Engineer: A methionine sits on a strand in the site we're looking at on TsaE, the tRNA threonylcarbamoyladenosine biosynthesis protein of Dethiobacter alkaliphilus.

The target sequence is: MEHVIYTHSEEETEQVAAELGKSLFPGAVVLLQGDLGAGKTVFARGVGQGLGVATHIQSPTFTLMNAHQGRIPFYHFDLYRLESEEELFELGMEEYLDGDGVSLLEWAEKFPEYFTLPVLQVTIEVLSATKRRLVLRAEAGPYEQVITALAAGGTKR

The starting minibinder, 65 residues long, is: RRLFRFPGDGEAEILDATETRLIVRRIIRRSPRPGRLNLSANLIFEKEGDEWVLVQIQLFLYRNQ

A model of the two together, with the target as the first chain:
């Protein structure tokens, strides 16, 4: 299942991400992809807002993960500095992915064979200085309800 | 919880403390071997009423030269 949303500002991108965050569920895994400067941090901040996270969402230097408390535990990973799948296993990443928090992962495309189904894939494409194309993709399963809710949102249109 | 709870690893250091906020640093994994992954954590507490509540955990990577 695939859904495409266009946004015209950082604020709009953050709002779409917040609506997504409201629909996420315990154990959800979101893989966030995009070029440098595409808006991944803006999107991550929106997801945190939709989960009710009150703590500030940042990407400190050398951070592997920030754990926040919303209505569901929110784990924001940045895998940029990991060098191998062996390190993912050493860190016990599967306990987060199989657990009952929400995991949002940047740079997960570095380890494509590690992430088994099901996941929600979000790709941010830069169309212009202010315009983005958000591509949400998932195979059949619990993420279809999340995508459908986002697409069918009344006042969000 | 392998990333947050490593028995016996607990060197702890207070990085910041105010009337309402406490940041504690813990070493989660330390290896002297070059290139091995090391982990530390900042545990961030905020005061809610008379209780300290853990509100955020930050995990940091570093490697020895």
């Amino acid at each position: 299942m695939e859904h495409v949303i266009y946004t015209h500002s950082e604020e709009e991108t953050e709002q779409v991400a917040a609506e997504l965050g409201k629909s996420l569920f315990p154990g959800a895994v979101v893989l966030l992809q995009g070029d440098l400067g595409a808006g991944k941090t803006v999107f991550a901040r929106g997801v945190g807002q939709g989960l009710g996270v009150a703590t500030h969402i940042q990407s400190p230097t050398f951070t592997l993960m920030n754990a926040h408390q919303g209505r569901i535990p929110f784990y924001h990973f940045d895998l940029y500095r990991l060098e191998s799948e062996e390190e993912l296993f050493e860190l016990g990443m599967e306990e987060y992915l199989d657990g009952d928090g929400v995991s949002l992962l940047e740079w997960a495309e570095k380890f494509p064979e590690y992430f088994t189904l099901p996941v929600l894939q979000v790709t941010i494409e830069v169309l212009s200085a202010t315009k983005r194309r958000l591509v949400l993709r998932a195979e059949a399963g619990p993420y279809e309800q999340v995508i459908t809710a986002l697409a069918a949102g009344g006042t969000k249109r | 919880r392998r990333l947050f709870r490593f028995p016996g690893d607990g060197e702890a250091e207070i990085l910041d403390a105010t009337e309402t906020r406490l940041i504690v640093r813990r070493i989660i994994r330390r290896s002297p071997r070059p290139g091995r992954l090391n982990l530390s954590a900042n545990l961030i507490f905020e005061k809610e009423g008379d209780e300290w509540v853990l509100v955020q955990i930050q995990l940091f990577l570093y490697r020895n030269q």

Analyst: All the structures and outcomes here are computed, not measured. That methionine is the target's M65, and the binder's fourth strand pairs with the backbone around it. Each trial mutates the baseline, our best binder so far.

Engineer: On that fourth strand, L59 rests against target M65 and makes backbone hydrogen bonds with L64 and M65. Is binding diminished in the L59R variant?

Analyst: Yes, predicted binding is greatly diminished. No reliable pose emerges, probably because arginine brings a charge into a nonpolar patch.

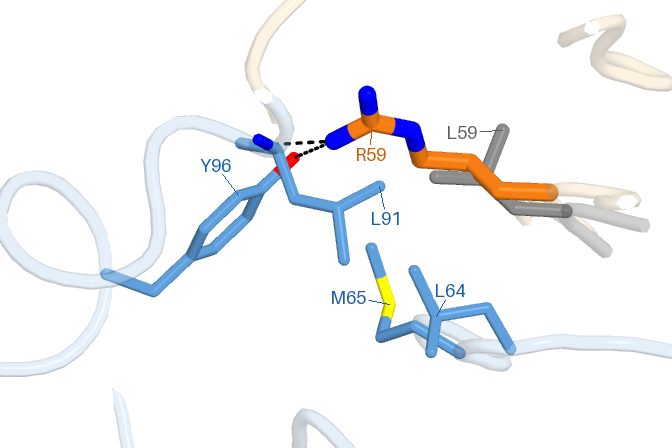
L59R, with the old side chain gray, the new one orange, and target L64, M65, L91 and Y96 blue. These views use one predicted model apiece and draw its polar contacts as dashes; the text counts only contacts that most of the models share.

Engineer: Binder loop residue R36 forms a salt bridge with target E90, and fourth-strand V55 touches target T55. Does R36Y with V55A outperform the baseline?

Analyst: No, they are predicted to perform alike, so the baseline stays. The bridge disappears and A55 only grazes the target, suggesting neither original contact is essential.

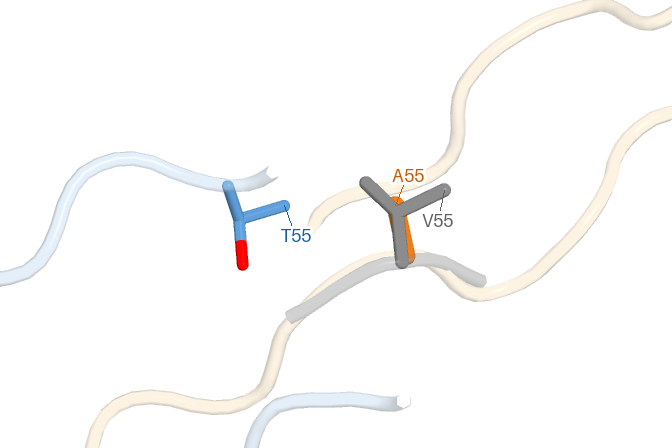
V55A beside target T55.

Engineer: The binder's third-strand L39 meets target L91. Can L39M, together with V55S at the T55 contact, be regarded as beneficial?

Analyst: No, the pair is predicted to be detrimental. M39 still meets L91 and S55 only skims the target, while binder F4 and R5 gain contacts. Neither mutation can be blamed separately.

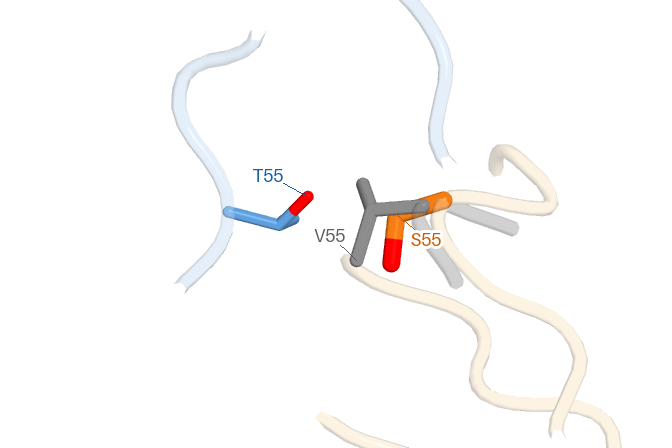
V55S beside target T55.

Engineer: R1, in the binder's opening loop, has no lasting contact. Would you expect R1Q to help?

Analyst: No, modelled engagement seems unaffected. Glutamine merely brushes target P73, probably too lightly to matter.

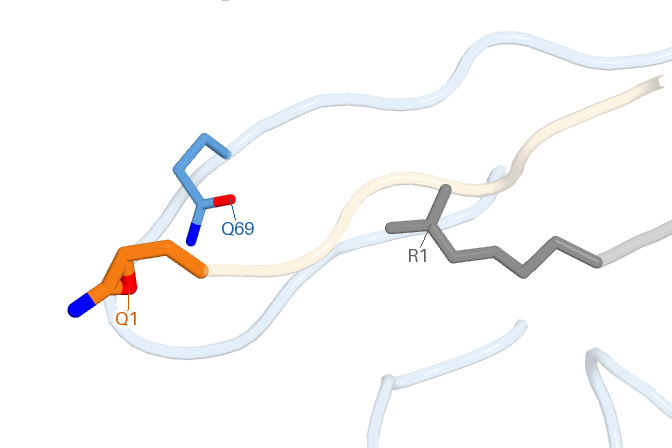
R1Q near target Q69, with the old binder overlaid on the new pose.

Engineer: Binder loop residue R63 forms salt bridges with target E83 and E87 and hydrogen-bonds to the backbone of R81. Would you keep R63L or drop it?

Analyst: Drop it; predicted binding suffers badly, leaving no dependable pose. Leucine's side chain can supply neither the charge nor the hydrogen bond, which likely anchor this end of the binder.

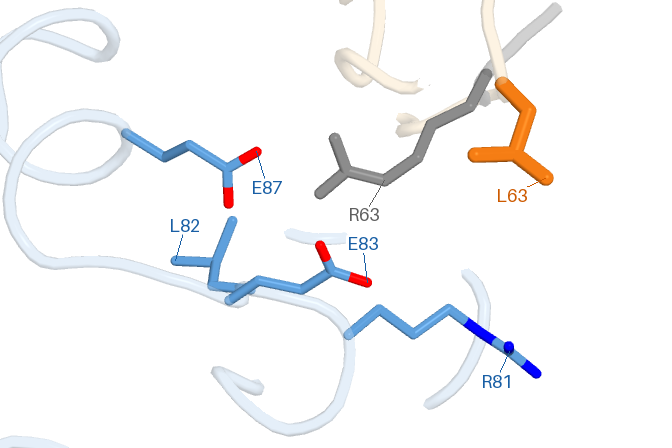
R63L with target R81, L82, E83 and E87.

Engineer: In the opening loop, R2 hardly reaches target E95. If you tried R2L, what would you anticipate?

Analyst: A predicted improvement, and this becomes the baseline. L2 nestles against target A67, H68, Q69 and P73, which apparently suit a nonpolar side chain. Binder L3 and I57 gain packing, V55 trades target T55 for a backbone bond with Q69, and binder Q56 loses its hydrogen bond to target N66.

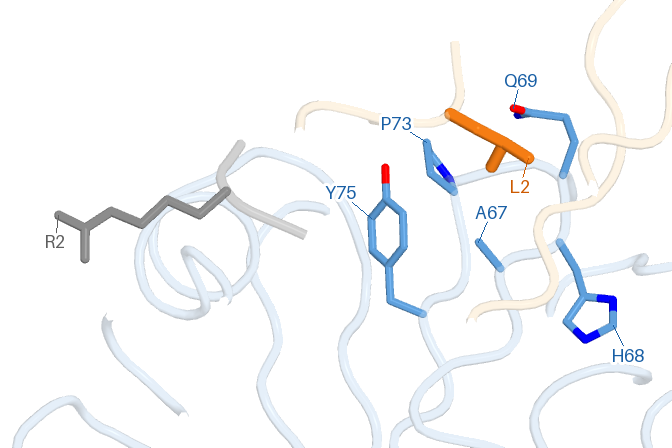
R2L among target A67, H68, Q69 and P73, with the old binder overlaid on the new pose.

Engineer: Binder loop residue G8 has no stable contact, while fourth-strand I57 lies against target M65 and A67, pairing with the latter's backbone. Is binding diminished by G8P with I57Y?

Analyst: No, it is predicted to be enhanced, and both carry forward. Y57 keeps those contacts and hydrogen-bonds to target Y96, while binder Q58 bonds to target N66. P8 makes no stable contact but might stiffen its loop. Either mutation could be responsible.

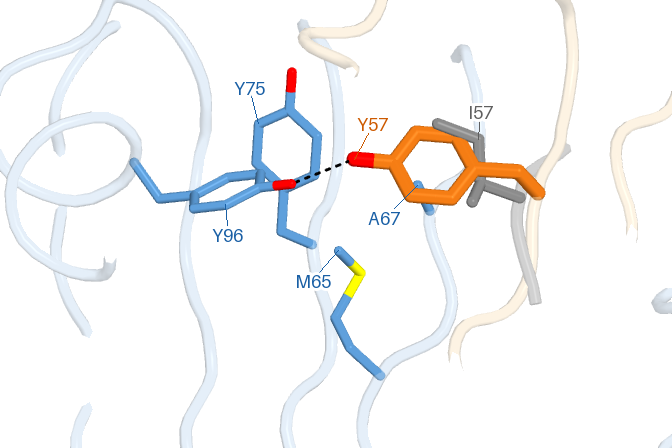
I57Y with target M65, A67, Y75 and Y96.

Engineer: Binder R1 now grazes target Q69, P73 and Y75. Does R1L outperform the baseline?

Analyst: No, it underperforms in the prediction. L1 settles on target A67, H68, Q69 and P73, and binder L2 shifts to target Y75 and Y96. The leucines seem to compete for one patch.

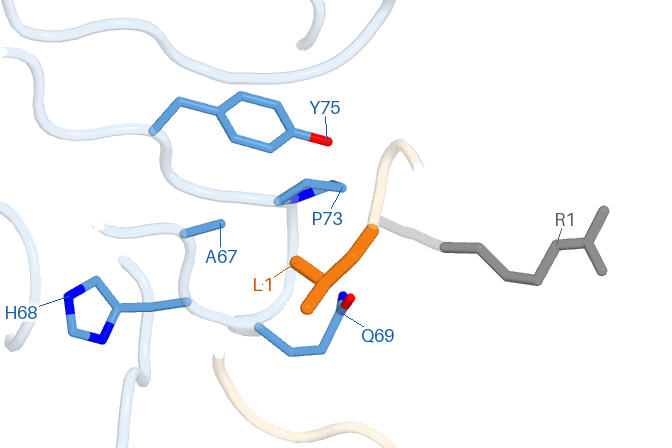
R1L with target A67, H68, Q69, P73 and Y75.

Engineer: R5, in the same binder loop, forms a salt bridge with target E95. Can R5V be regarded as beneficial?

Analyst: Yes, it is computed to be beneficial and joins the baseline. V5 sits against target E95 and Y96, and binder F6 reaches target L91. Close packing may be worth more here than the salt bridge.

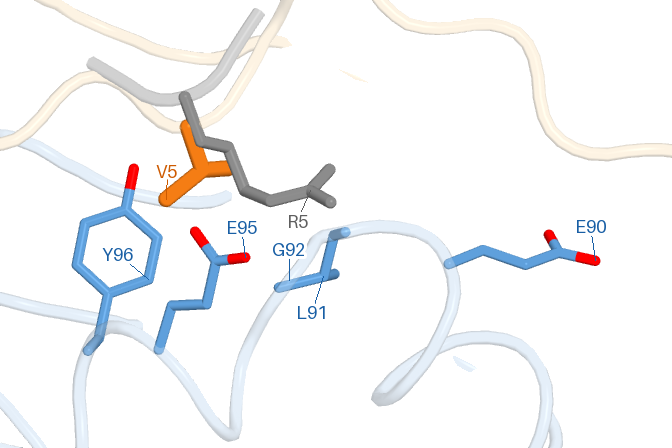
R5V near target L91, E95 and Y96.

Engineer: S40, on the binder's third strand, has no persistent target contact. Would you expect S40A to help?

Analyst: No, it is expected to hinder engagement. Alanine makes no persistent contact either, and binder R36 gains a salt bridge with target E90, so the contacts don't explain the decline.

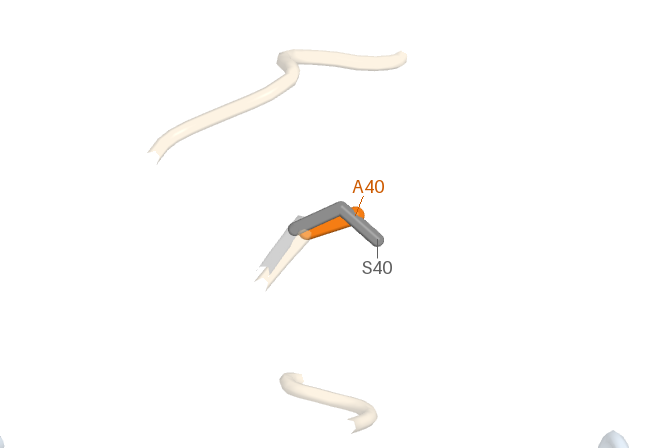
S40A, with no target residue close enough to draw.

Engineer: Fourth-strand F60 lightly touches target F62, T63 and L64. Would you keep F60L or drop it?

Analyst: Either way; predicted binding hardly shifts, so the baseline retains F60. Leucine leans on target T63 while binder L61 loses target L82, perhaps an even trade.

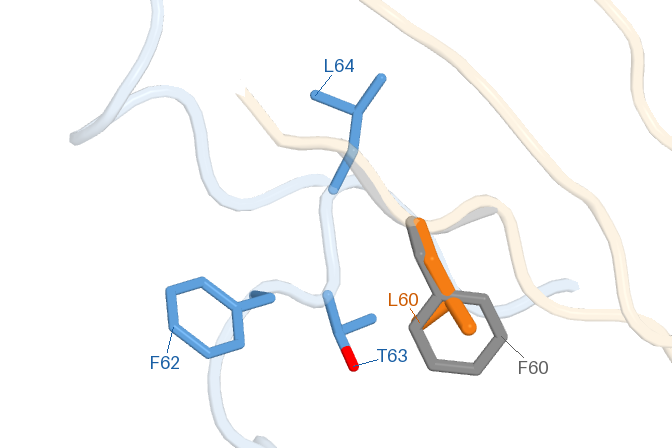
F60L beside target F62, T63 and L64.

Engineer: Binder Y57 contacts target M65 and A67 and hydrogen-bonds to Y96. What would you anticipate from the reversal, Y57I?

Analyst: Essentially no predicted change, and Y57 stays. Isoleucine keeps the backbone pairing and packing with A67. The hydrogen bonds to target Y96 and N66 vanish, so they appear dispensable in this baseline.

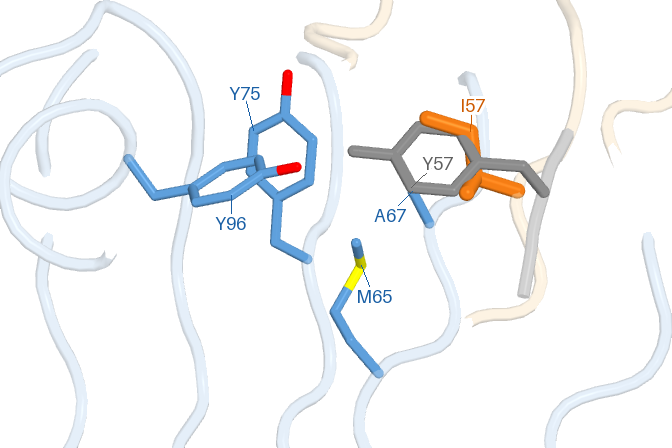
Y57I with target M65, A67, Y75 and Y96.

Engineer: Binder V5 rests on target E95 and Y96. Is binding diminished when V5F accompanies that same Y57I?

Analyst: Yes, sharply diminished in the prediction. F5 touches the same residues, but binder L3 loses target E95, and the bonds to Y96 and N66 go again. Since Y57I alone is neutral, phenylalanine's bulk is the likely cause, alone or in combination.

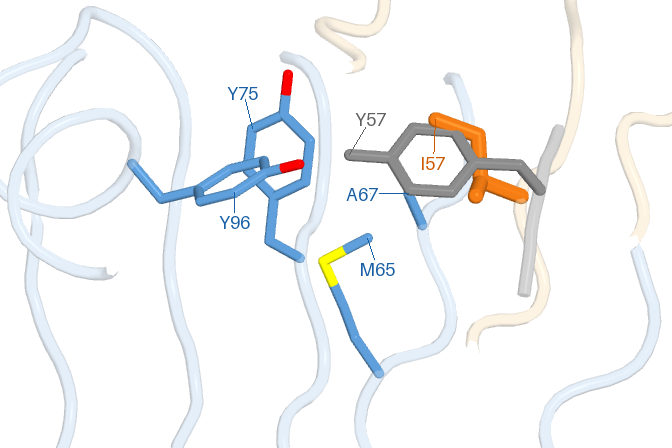
Y57I in the double mutant, with target M65, A67, Y75 and Y96.

Engineer: Binder loop residue R30 has no regular partner on the target. Does R30A outperform the baseline?

Analyst: No, their computed binding is alike, and R30 remains, probably because neither side chain engages the target. Elsewhere, target L82 switches from binder L61 to L37.

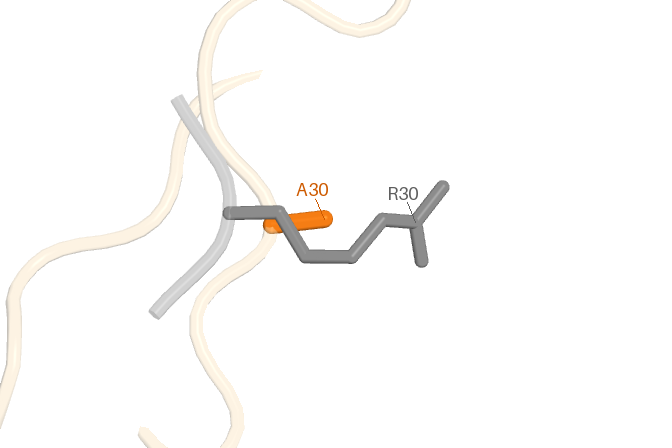
R30A, with no target residue near enough to show.

Engineer: Fourth-strand Q58 hydrogen-bonds to target N66. Can Q58H be regarded as beneficial?

Analyst: No, it is predicted to be inconsequential and isn't adopted. Histidine keeps the bond and lies against N66, apparently an equivalent polar partner. Binder L61 moves its backbone bond from target F62 to R81.

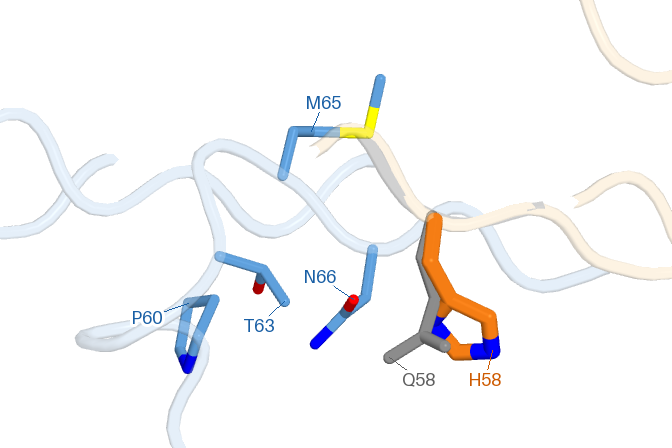
Q58H near target P60, T63, M65 and N66.

Engineer: Binder L59 now meets target L64 and M65 through both backbone and side chain. Would you expect L59W to help?

Analyst: No, predicted engagement seems unaffected, so L59 stays. Tryptophan preserves those contacts and reaches target L91 and Y96, while binder L61 loses target L82. Given L59R, this position seems to tolerate bulk much better than positive charge.

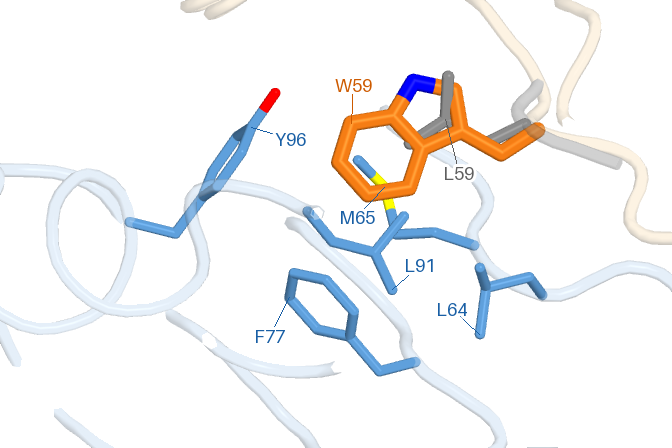
L59W among target L64, M65, F77, L91 and Y96.

Engineer: Which design comes out best overall?

Analyst: The one carrying R2L, R5V, G8P and I57Y, predicted to bind far better than the start, with a confidently modelled interface: RLLFVFPPDGEAEILDATETRLIVRRIIRRSPRPGRLNLSANLIFEKEGDEWVLVQYQLFLYRNQ

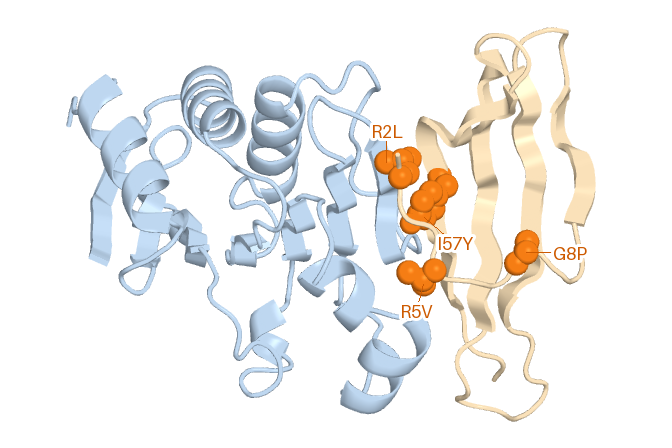
The final complex, with the target pale blue, the binder pale orange and the mutated side chains as orange spheres.

Engineer: What does this target want from a binder?

Analyst: The predictions favor backbone pairing from binder positions 57, 59 and 61 to target A67, M65, L64 and F62. Position 59 suits a nonpolar side chain, either leucine or tryptophan, while 57 accepts tyrosine or isoleucine and 58 glutamine or histidine. At one end, they favor arginine at 63, facing target E83 and E87. In the opening loop, they favor leucine at 2 against target A67, H68, Q69 and P73, and a compact valine at 5 against target E95 and Y96. They argue against arginine at 59, leucine at 63, a competing leucine at 1, alanine at 40, L39M combined with V55S, and probably a bulky ring at 5.